# Substitutions in an antibody Fv against a bacterial monooxygenase

The target is a bacterial antibiotic biosynthesis monooxygenase. All structures and changes in binding here are computed predictions, not laboratory measurements.

Target sequence: MIEAVSKLFAKEDKIEDLISVFKEMVEPTKKEKGYILYEMYQDKDNPSVLIVLEQWESKEDFDAHCSSEHFYRIVPQMLACMDKESEVNICHRVA

Starting design: VH: QVQLVQSGAEVKKPGASVKVSCKAFGYTFIKYVMHWVRQAPGQGLEWVGWIIPDFGITRYAQKFQGRVTMTRDTSISTAYMELSRLRSDDTAVYYCARLLTLDFRSGLAYWGQGTMVTVSS VL: DIQMTQSPSSVSASVGDRVTIACQASQSVSNFLNWYQQRPGKAPQLLIYKASTLHSGVPSRFSGSGSGTDFTLTINSLQPEDFATYYCQQSGSSSWTFGGGTKLEIK

Folding the sequences together gives this model.
């Protein structure tokens, strides 16, 4: 199982753009083999901070997601909205 | 002006590892995918893989899976490619190259000068 | 992986000639096909991307055509600086692949 927590830092004038393009990613991602969880949350106190939670059944399924048509189409648009480097942690559940 | 400057030539023995660096200038490093391409003497171009510097997400050619690691240090706008368990047929010039646009399927418009890695016993 | 087959592997031509280089993919790559020029001792340079779009600064004597599996690079009225090796490369799949190259030599 692959579990990832990503903190994204949007430019202040691109927050809604980032959320909008991520929403386009959600439905195609739910149809992928090995999909378990794929959600974005906005920090309540800092609207420019977006947190993505992902779960995939296997590394192979996660790799397939990162090679999908929707990943290739949408991720460039997400990157255009970023203010600085994202914080990405590949995790496993401990509680 | 976009420029990619790579580390100097390396001579290695079989079984060793090599780490090549690629320092980026003239653009926002985290936004553009960085590719690595190699070329053995007298041979064609061979794709090794890519990294998305913002996320640290990588993709490797199947041939290199398990032997290559691509990383970056965004604080100094530098990408790295490390190849382990070197063999004589890993002797090649290793290029970093950046996409023309943010589009992942665009061509490689900006190339480093290349790093010669020689593997000999 | 999608295999890219270039033909011919080499060609001899004279300044002023028209040269055509073919590239065939083992599976459709749509229009995600790029062409590169490499002079001896130099890094490759992008000529054409998305099958037919000339990269900035590339002379109009270069043109690309094709889609799907069959692609062509054409050089009209060869110049002395055009004697180099040419590579096609597909970017339509998750694993990129290059053609074997075509060496264009002076006759």
């Amino acid at each position: 199982m692959i579990e990832a927590v990503s903190k994204l830092f949007a430019k202040e004038d691109k927050i809604e753009d980032l959320i909008s393009v991520f929403k386009e990613m959600v439905e195609p991602t739910k149809k992928e083999k090995g999909y378990i969880l794929y959600e974005m949350y906005q920090d309540k106190d800092n609207p420019s901070v977006l947190i993505v939670l992902e779960q995939w059944e296997s590394k192979e399924d996660f790799d397939a997601h990162c090679s999908s048509e929707h990943f290739y189409r949408i991720v460039p648009q997400m990157l255009a909205c970023m203010d600085k480097e994202s914080e990405v942690n590949i995790c496993h559940r401990v509680a | 002006q976009v420029q990619l400057v790579q580390s100097g030539a390396e001579v290695k023995k079989p079984g060793a590892s090599v780490k090549v660096s690629c320092k980026a200038f003239g653009y926002t490093f985290i936004k553009y995918v960085m590719h690595w391409v190699r070329q053995a003497p007298g041979q064609g171009l061979e794709w090794v893989g890519w990294i998305i510097p913002d996320f640290g997400i990588t993709r490797y050619a199947q041939k290199f899976q398990g032997r290559v690691t691509m990383t970056r240090d965004t604080s100094i706008s530098t990408a790295y490619m490390e190849l382990s368990r070197l063999r004589s047929d890993d002797t090649a010039v290793y290029y970093c190259a950046r996409l023309l646009t943010l589009d992942f399927r665009s061509g490689l418009a900006y190339w480093g000068q290349g790093t010669m890695v020689t593997v000999s016993s | 992986d999608i295999q890219m087959t270039q033909s011919p592997s080499s060609v001899s031509a004279s300044v002023g000639d028209r040269v055509t280089i073919a590239c065939q993919a083992s599976q459709s790559v749509s229009n995600f096909l790029n062409w590169y020029q490499q002079r001896p001792g130099k890094a490759p340079q992008l000529l054409i991307y998305k099958a037919s779009t000339l990269h900035s600064g590339v002379p109009s004597r270069f043109s690309g055509s094709g889609s799907g599996t069959d692609f062509t690079l054409t050089i009209n009225s060869l110049q002395p600086e055009d004697f180099a090796t040419y590579y096609c490369q597909q970017s339509g799949s998750s694993s990129w692949t290059f053609g074997g190259g075509t060496k264009l030599e002076i006759k």

Binder residues carry H: for the heavy chain or L: for the light chain, and target residues have no prefix. Numbering is sequential along each chain.

The starting design sits on the target through its heavy chain. In CDR-H3, H:F104 lies against helical residues F71, Y72, V75, P76 and L79, while H:R105 rests on Y72. In CDR-H2, H:F55 meets L79, M82, S86 and V88, H:D54 hydrogen-bonds to S86, and H:R59 to S67. Framework residues H:R72 and H:T74 engage E85.

## Trial 1: H:S106T and L:V29I

Our calculations indicate that H:S106T with L:V29I favors complex formation, and both are carried forward. Neither position, in CDR-H3 and CDR-L1 respectively, touches the target consistently before or after. Each side chain gains a methyl group that might help settle its loop, but the contacts do not explain the gain.

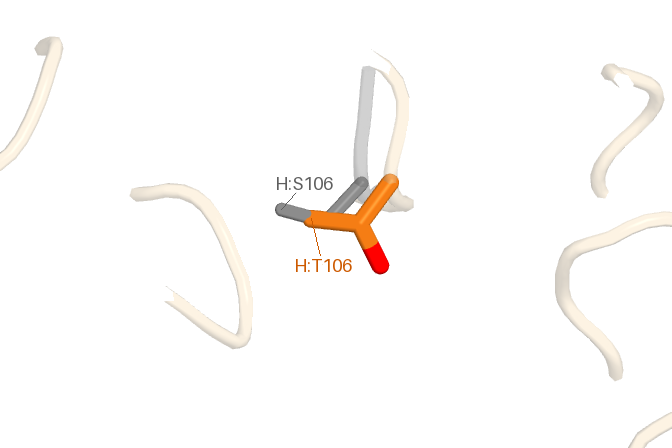
H:S106T, with no target residue near enough to draw; close-ups show the old side chain in gray, the new one in orange and target residues in blue. Only one of the repeated predictions is pictured each time, with dashes for its possible hydrogen bonds; the text counts only contacts that most of the models share.

## Trial 2: H:R105I

Benchmarked against the best design so far, the H:R105I variant ranks far lower for predicted binding and is dropped. Isoleucine rests on Y72 just as arginine does, so simply touching that ring seems insufficient. A short, branched hydrocarbon may lack the reach or polar tip that suits this CDR-H3 site near the acidic E69.

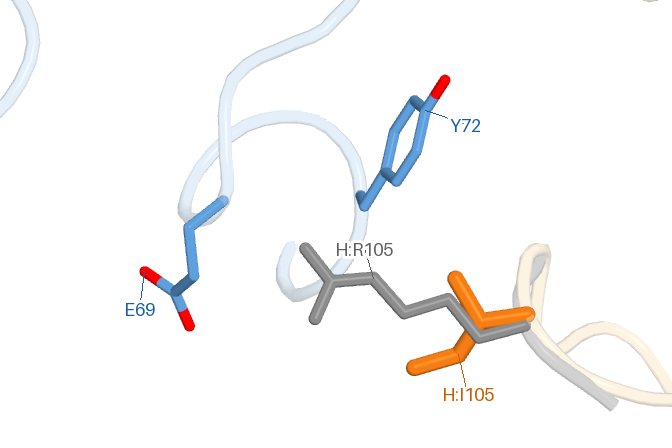
H:R105I with target residues E69 and Y72.

## Trial 3: H:I52L and H:R105Y

The form with H:I52L and H:R105Y is predicted to grip the target about as tightly as the best design so far, which stays in place. In CDR-H2, H:L52 trades contact with F71 for L79, while H:Y105 remains against Y72. Elsewhere, H:K31 gains hydrogen bonds to the L79 and M82 backbone, and H:R59 loses its bond to S67.

Tyrosine, with its flat face and polar tip, may replace arginine better than isoleucine does, though the paired substitution leaves that uncertain.

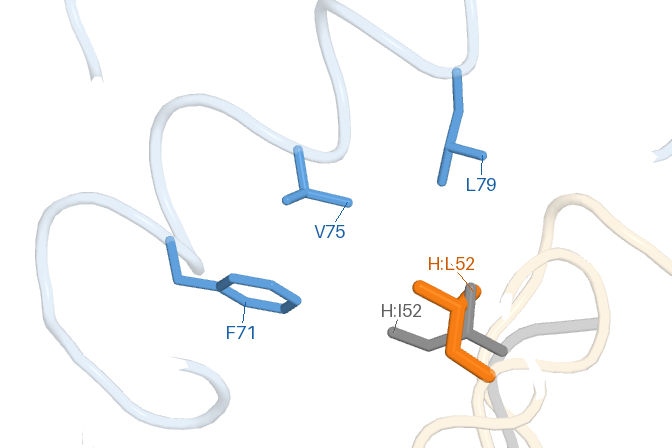
H:I52L with target residues F71, V75 and L79.

## Trial 4: H:L102M and L:S93T

Carrying H:L102M and L:S93T, the binder improves in predicted binding and becomes the best design so far. In CDR-H3, H:L102 touches only A80, whereas the longer, more flexible methionine also reaches L79. In CDR-L3, L:S93 has no lasting contact, but L:T93 hydrogen-bonds to Y72 through its backbone. The added hydrophobic packing, the new bond or both could account for the gain.

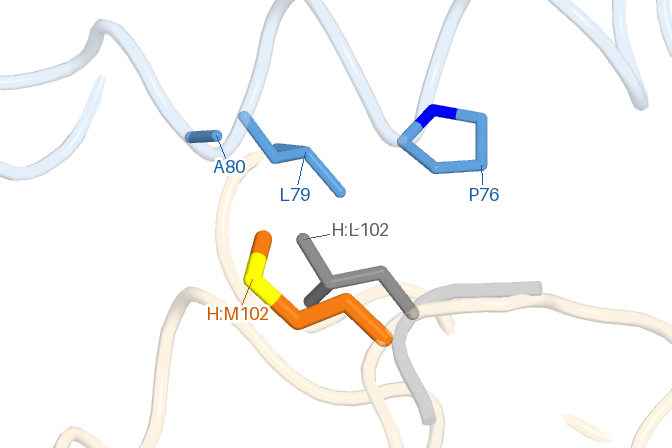
H:L102M with target residues P76, L79 and A80.

## Trial 5: H:F55V

Binding-wise, the H:F55V variant is predicted to be impaired, so phenylalanine stays. Its ring spans V75, L79, M82, S86 and V88, while valine reaches only V88. The smaller side chain probably leaves this largely hydrophobic patch underfilled.

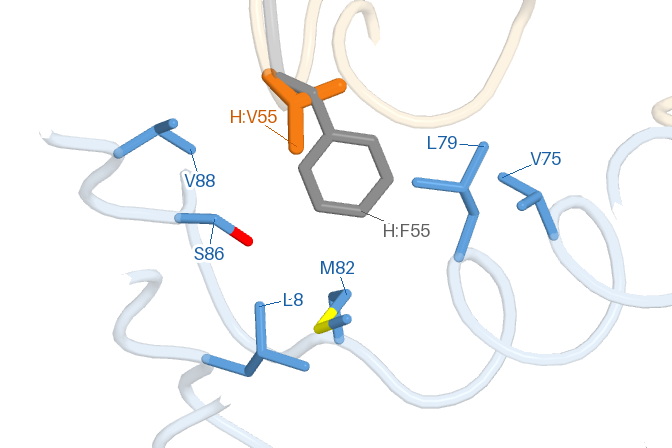
H:F55V with target residues L8, V75, L79, M82, S86 and V88.

## Trial 6: H:F55V and L:S94A

As far as modelled binding goes, H:F55V with L:S94A is detrimental, and neither is kept. Valine again holds on to V88 alone. In CDR-L3, L:A94 retains the serine's contact with S67 and its backbone hydrogen bond to Y72, but no longer lies against that tyrosine. The missing phenylalanine ring is the likely cause, since H:F55V also ranks lower on its own.

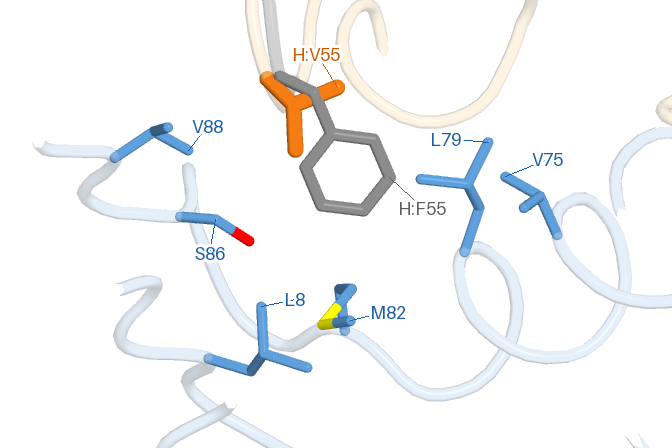
H:F55V in the paired variant, with target residues L8, V75, L79, M82, S86 and V88.

## Trial 7: H:K31L and H:R59Y

Our calculations indicate that H:K31L with H:R59Y is roughly neutral toward complex formation, and the pair is not adopted. In CDR-H1, H:K31 sits near the like-charged K11 and hydrogen-bonds to the M82 backbone, whereas leucine only grazes L79. H:Y59 leans on S67 in place of arginine's hydrogen bonds to S67 and the D63 backbone. Relief of charge repulsion may offset the lost bonds.

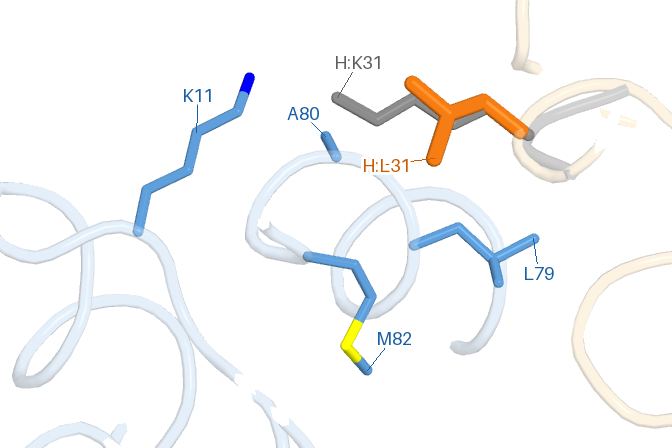
H:K31L with target residues K11, L79, A80 and M82.

## Trial 8: H:R59H and H:F104V

Compared with the best design so far, the variant with H:R59H and H:F104V ranks lower for predicted binding and is set aside. Histidine touches S67 but gives up the hydrogen bonds to it and to D63. Valine keeps Y72 and P76 and adds a backbone hydrogen bond to Y72, yet falls short of V75 and L79. H:R105 also leaves Y72 for a salt bridge with E69.

Thinner coverage of the helix is a plausible cause, but the two substitutions cannot be separated.

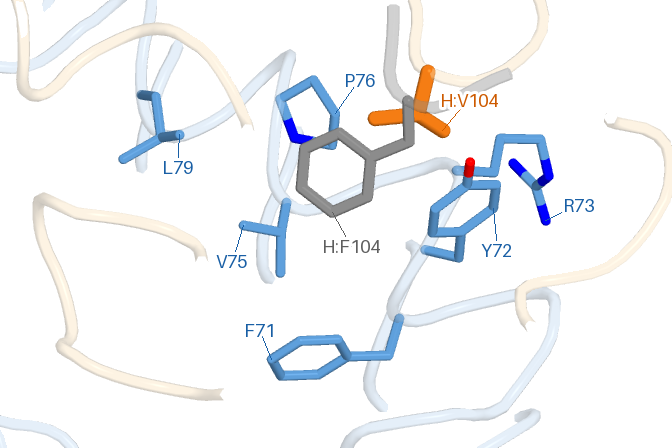
H:F104V with target residues F71, Y72, R73, V75, P76 and L79.

## Trial 9: L:S95H

The L:S95H form is expected to hold the target about as tightly as the best design so far, and is not carried forward. Neither serine nor histidine makes a persistent contact from this CDR-L3 position, which fits the unchanged result.

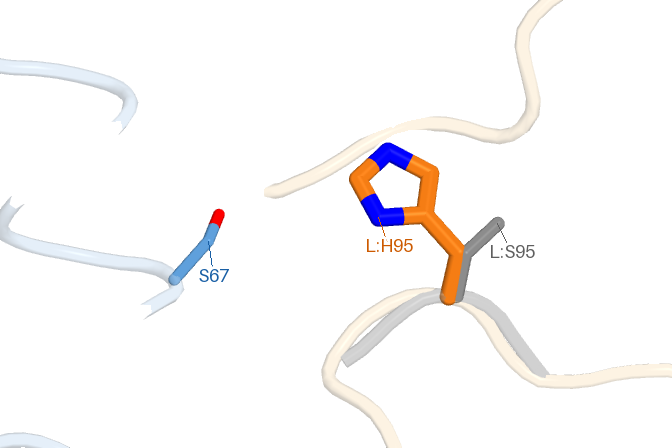
L:S95H with target residue S67.

## Trial 10: H:P53H

With H:P53H, the binder is essentially unchanged in computed binding, so proline remains. This CDR-H2 proline only brushes E85, and histidine finds no stable partner. Elsewhere, H:R105 gains a salt bridge with E69 and H:F104 loses touch with L79, shifts that may be minor or may cancel.

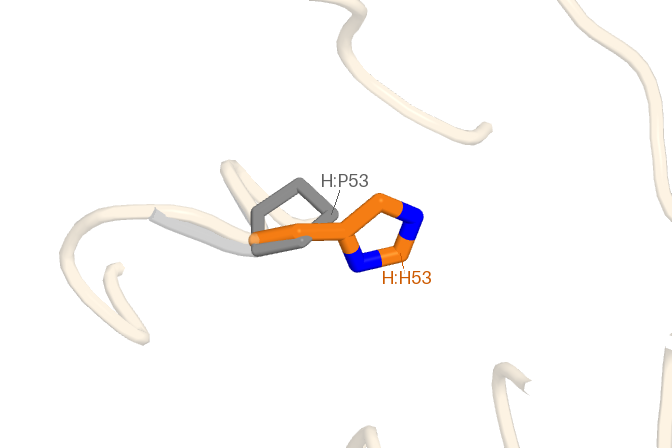
H:P53H, with no target residue near enough to draw.

## Trial 11: H:D54E

In terms of predicted binding, the H:D54E variant is impaired and is discarded. Glutamate preserves aspartate's contacts with L79 and E85 and its hydrogen bonds to S86. It adds contact with M82 and a backbone-to-backbone bond with S86, while H:K31 gains a bond to the L79 backbone.

These contacts do not explain the loss. The longer acid may fit with strain or push its charge toward hydrophobic residues.

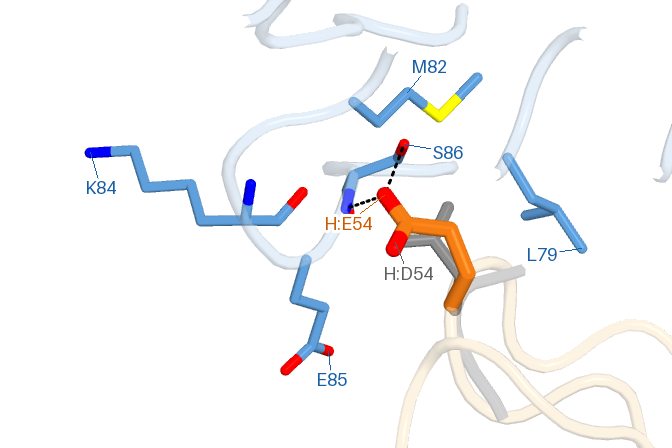
H:D54E with target residues L79, M82, K84, E85 and S86.

## Trial 12: H:D54N

As far as binding the target goes, H:D54N is predicted to be beneficial, and it joins the best design so far. Asparagine keeps the L79 contact and the S86 hydrogen bonds but no longer presses against E85. It adds a bond to the K84 backbone and a backbone-to-backbone bond with S86. In CDR-H1, H:I30 now touches D83, and H:K31 forms a salt bridge with it.

Asparagine is about the size of aspartate, but is uncharged and can donate hydrogen bonds. That probably suits a loop offering backbone carbonyls alongside the acidic D83 and E85.

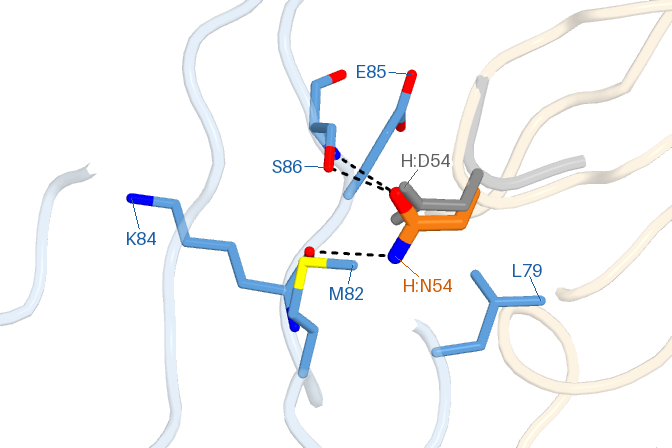
H:D54N with target residues L79, M82, K84, E85 and S86.

## Trial 13: H:F104L

Our calculations show H:F104L to be about neutral toward complex formation, and phenylalanine is retained. Leucine still covers F71, Y72, V75 and P76, but not L79. H:K31 gains a bond to the L79 backbone, and L:S94 loses contact with S67. A sizeable aliphatic side chain can apparently stand in for the ring here.

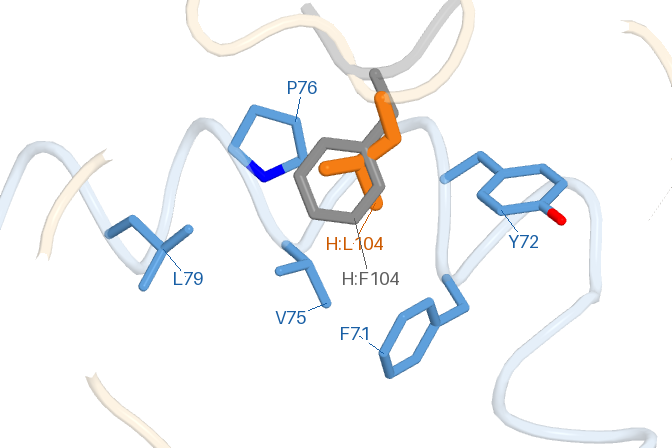
H:F104L with target residues F71, Y72, V75, P76 and L79.

## Trial 14: H:N54L and H:F104W

Benchmarked against the best design so far, the variant with H:N54L and H:F104W ranks far lower for predicted binding and is rejected. Leucine lies against L79, M82, K84 and S86, and its backbone still bonds to S86, but its side chain cannot replace asparagine's hydrogen bonds. Tryptophan keeps phenylalanine's partners, and both it and L:S91 gain backbone bonds to Y72.

Meanwhile, H:F55 shifts from V88 toward L8 and V75, H:K31 loses its D83 salt bridge, and L:S94 leaves S67. Lost polar bonding, displacement by the bulkier ring or both may be responsible.

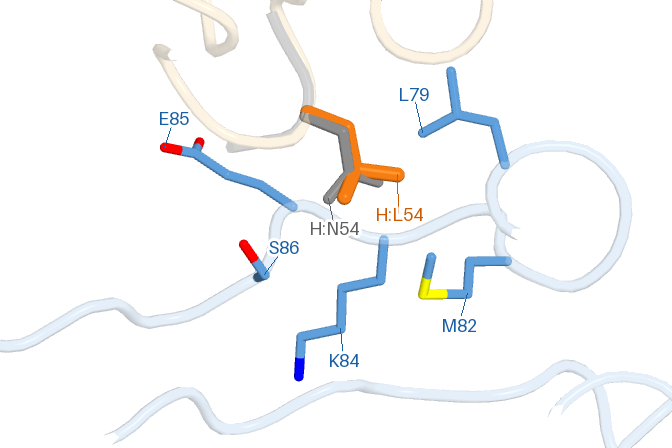
H:N54L with target residues L79, M82, K84, E85 and S86.

## Trial 15: H:N54M and H:F104Y

The form with H:N54M and H:F104Y is predicted to grip the target less tightly, and neither substitution is kept. Methionine touches L79, M82 and E85, but of asparagine's hydrogen bonds only the backbone-to-backbone one with S86 survives. Tyrosine contacts Y72 alone, perhaps because its hydroxyl is poorly suited to the hydrophobic helix face.

H:W50 gains a bond to Y72, but H:K31 and H:R59 lose bonds to the A80 and D63 backbones respectively, and H:M102 leaves L79. Either substitution could drive the decline.

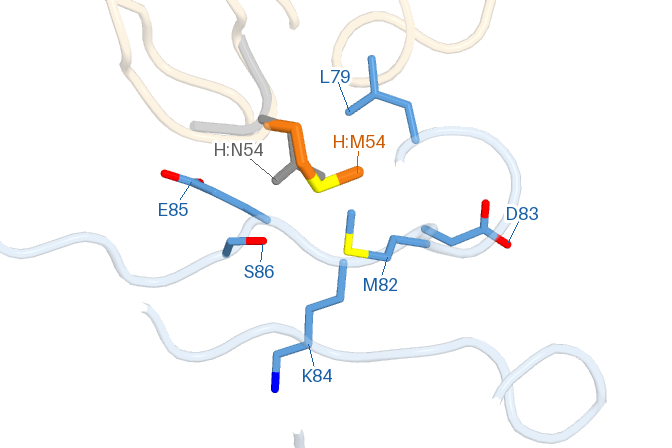
H:N54M with target residues L79, M82, D83, K84, E85 and S86.

## The final design

The overall best design carries H:D54N, H:L102M, H:S106T, L:V29I and L:S93T. It ranks far above the start for predicted binding, and its interface is modelled with confidence.

Final sequence: VH: QVQLVQSGAEVKKPGASVKVSCKAFGYTFIKYVMHWVRQAPGQGLEWVGWIIPNFGITRYAQKFQGRVTMTRDTSISTAYMELSRLRSDDTAVYYCARLLTMDFRTGLAYWGQGTMVTVSS VL: DIQMTQSPSSVSASVGDRVTIACQASQSISNFLNWYQQRPGKAPQLLIYKASTLHSGVPSRFSGSGSGTDFTLTINSLQPEDFATYYCQQSGTSSWTFGGGTKLEIK

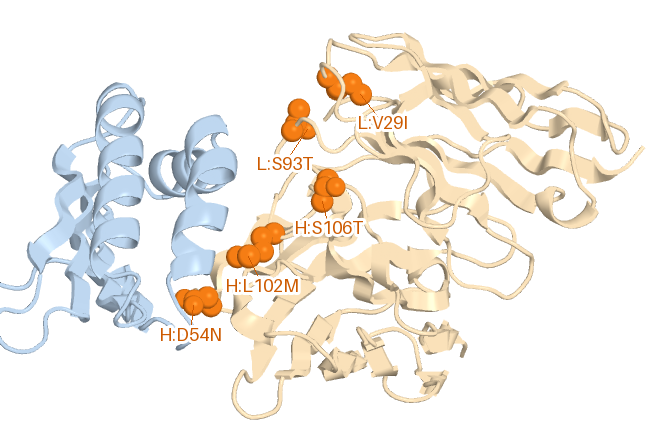
The whole final complex, with the target in pale blue, the binder in pale orange and side chains that differ from the start as orange spheres.

## What this target wants from a binder

The predictions favor broad hydrophobic coverage around L79. H:F55 suits the patch extending to M82 and V88, while phenylalanine or leucine at H:104 covers the helix face around Y72 and V75. H:M102 extends this packing to A80, although its benefit appears only together with L:T93.

At the D83 to S86 loop, they favor a short, neutral hydrogen-bonding side chain, and H:N54 is the only gain traced to a single substitution. Arginine suits H:105, where it reaches both Y72 and E69, and tyrosine may be tolerated. H:K31 and H:R59 supply polar contacts but can be replaced together with little predicted change.

The predictions argue against valine at H:55, isoleucine at H:105 and glutamate at H:54. Leucine or methionine at H:54 and valine, tryptophan or tyrosine at H:104 also look unfavorable, though they appear only in paired substitutions.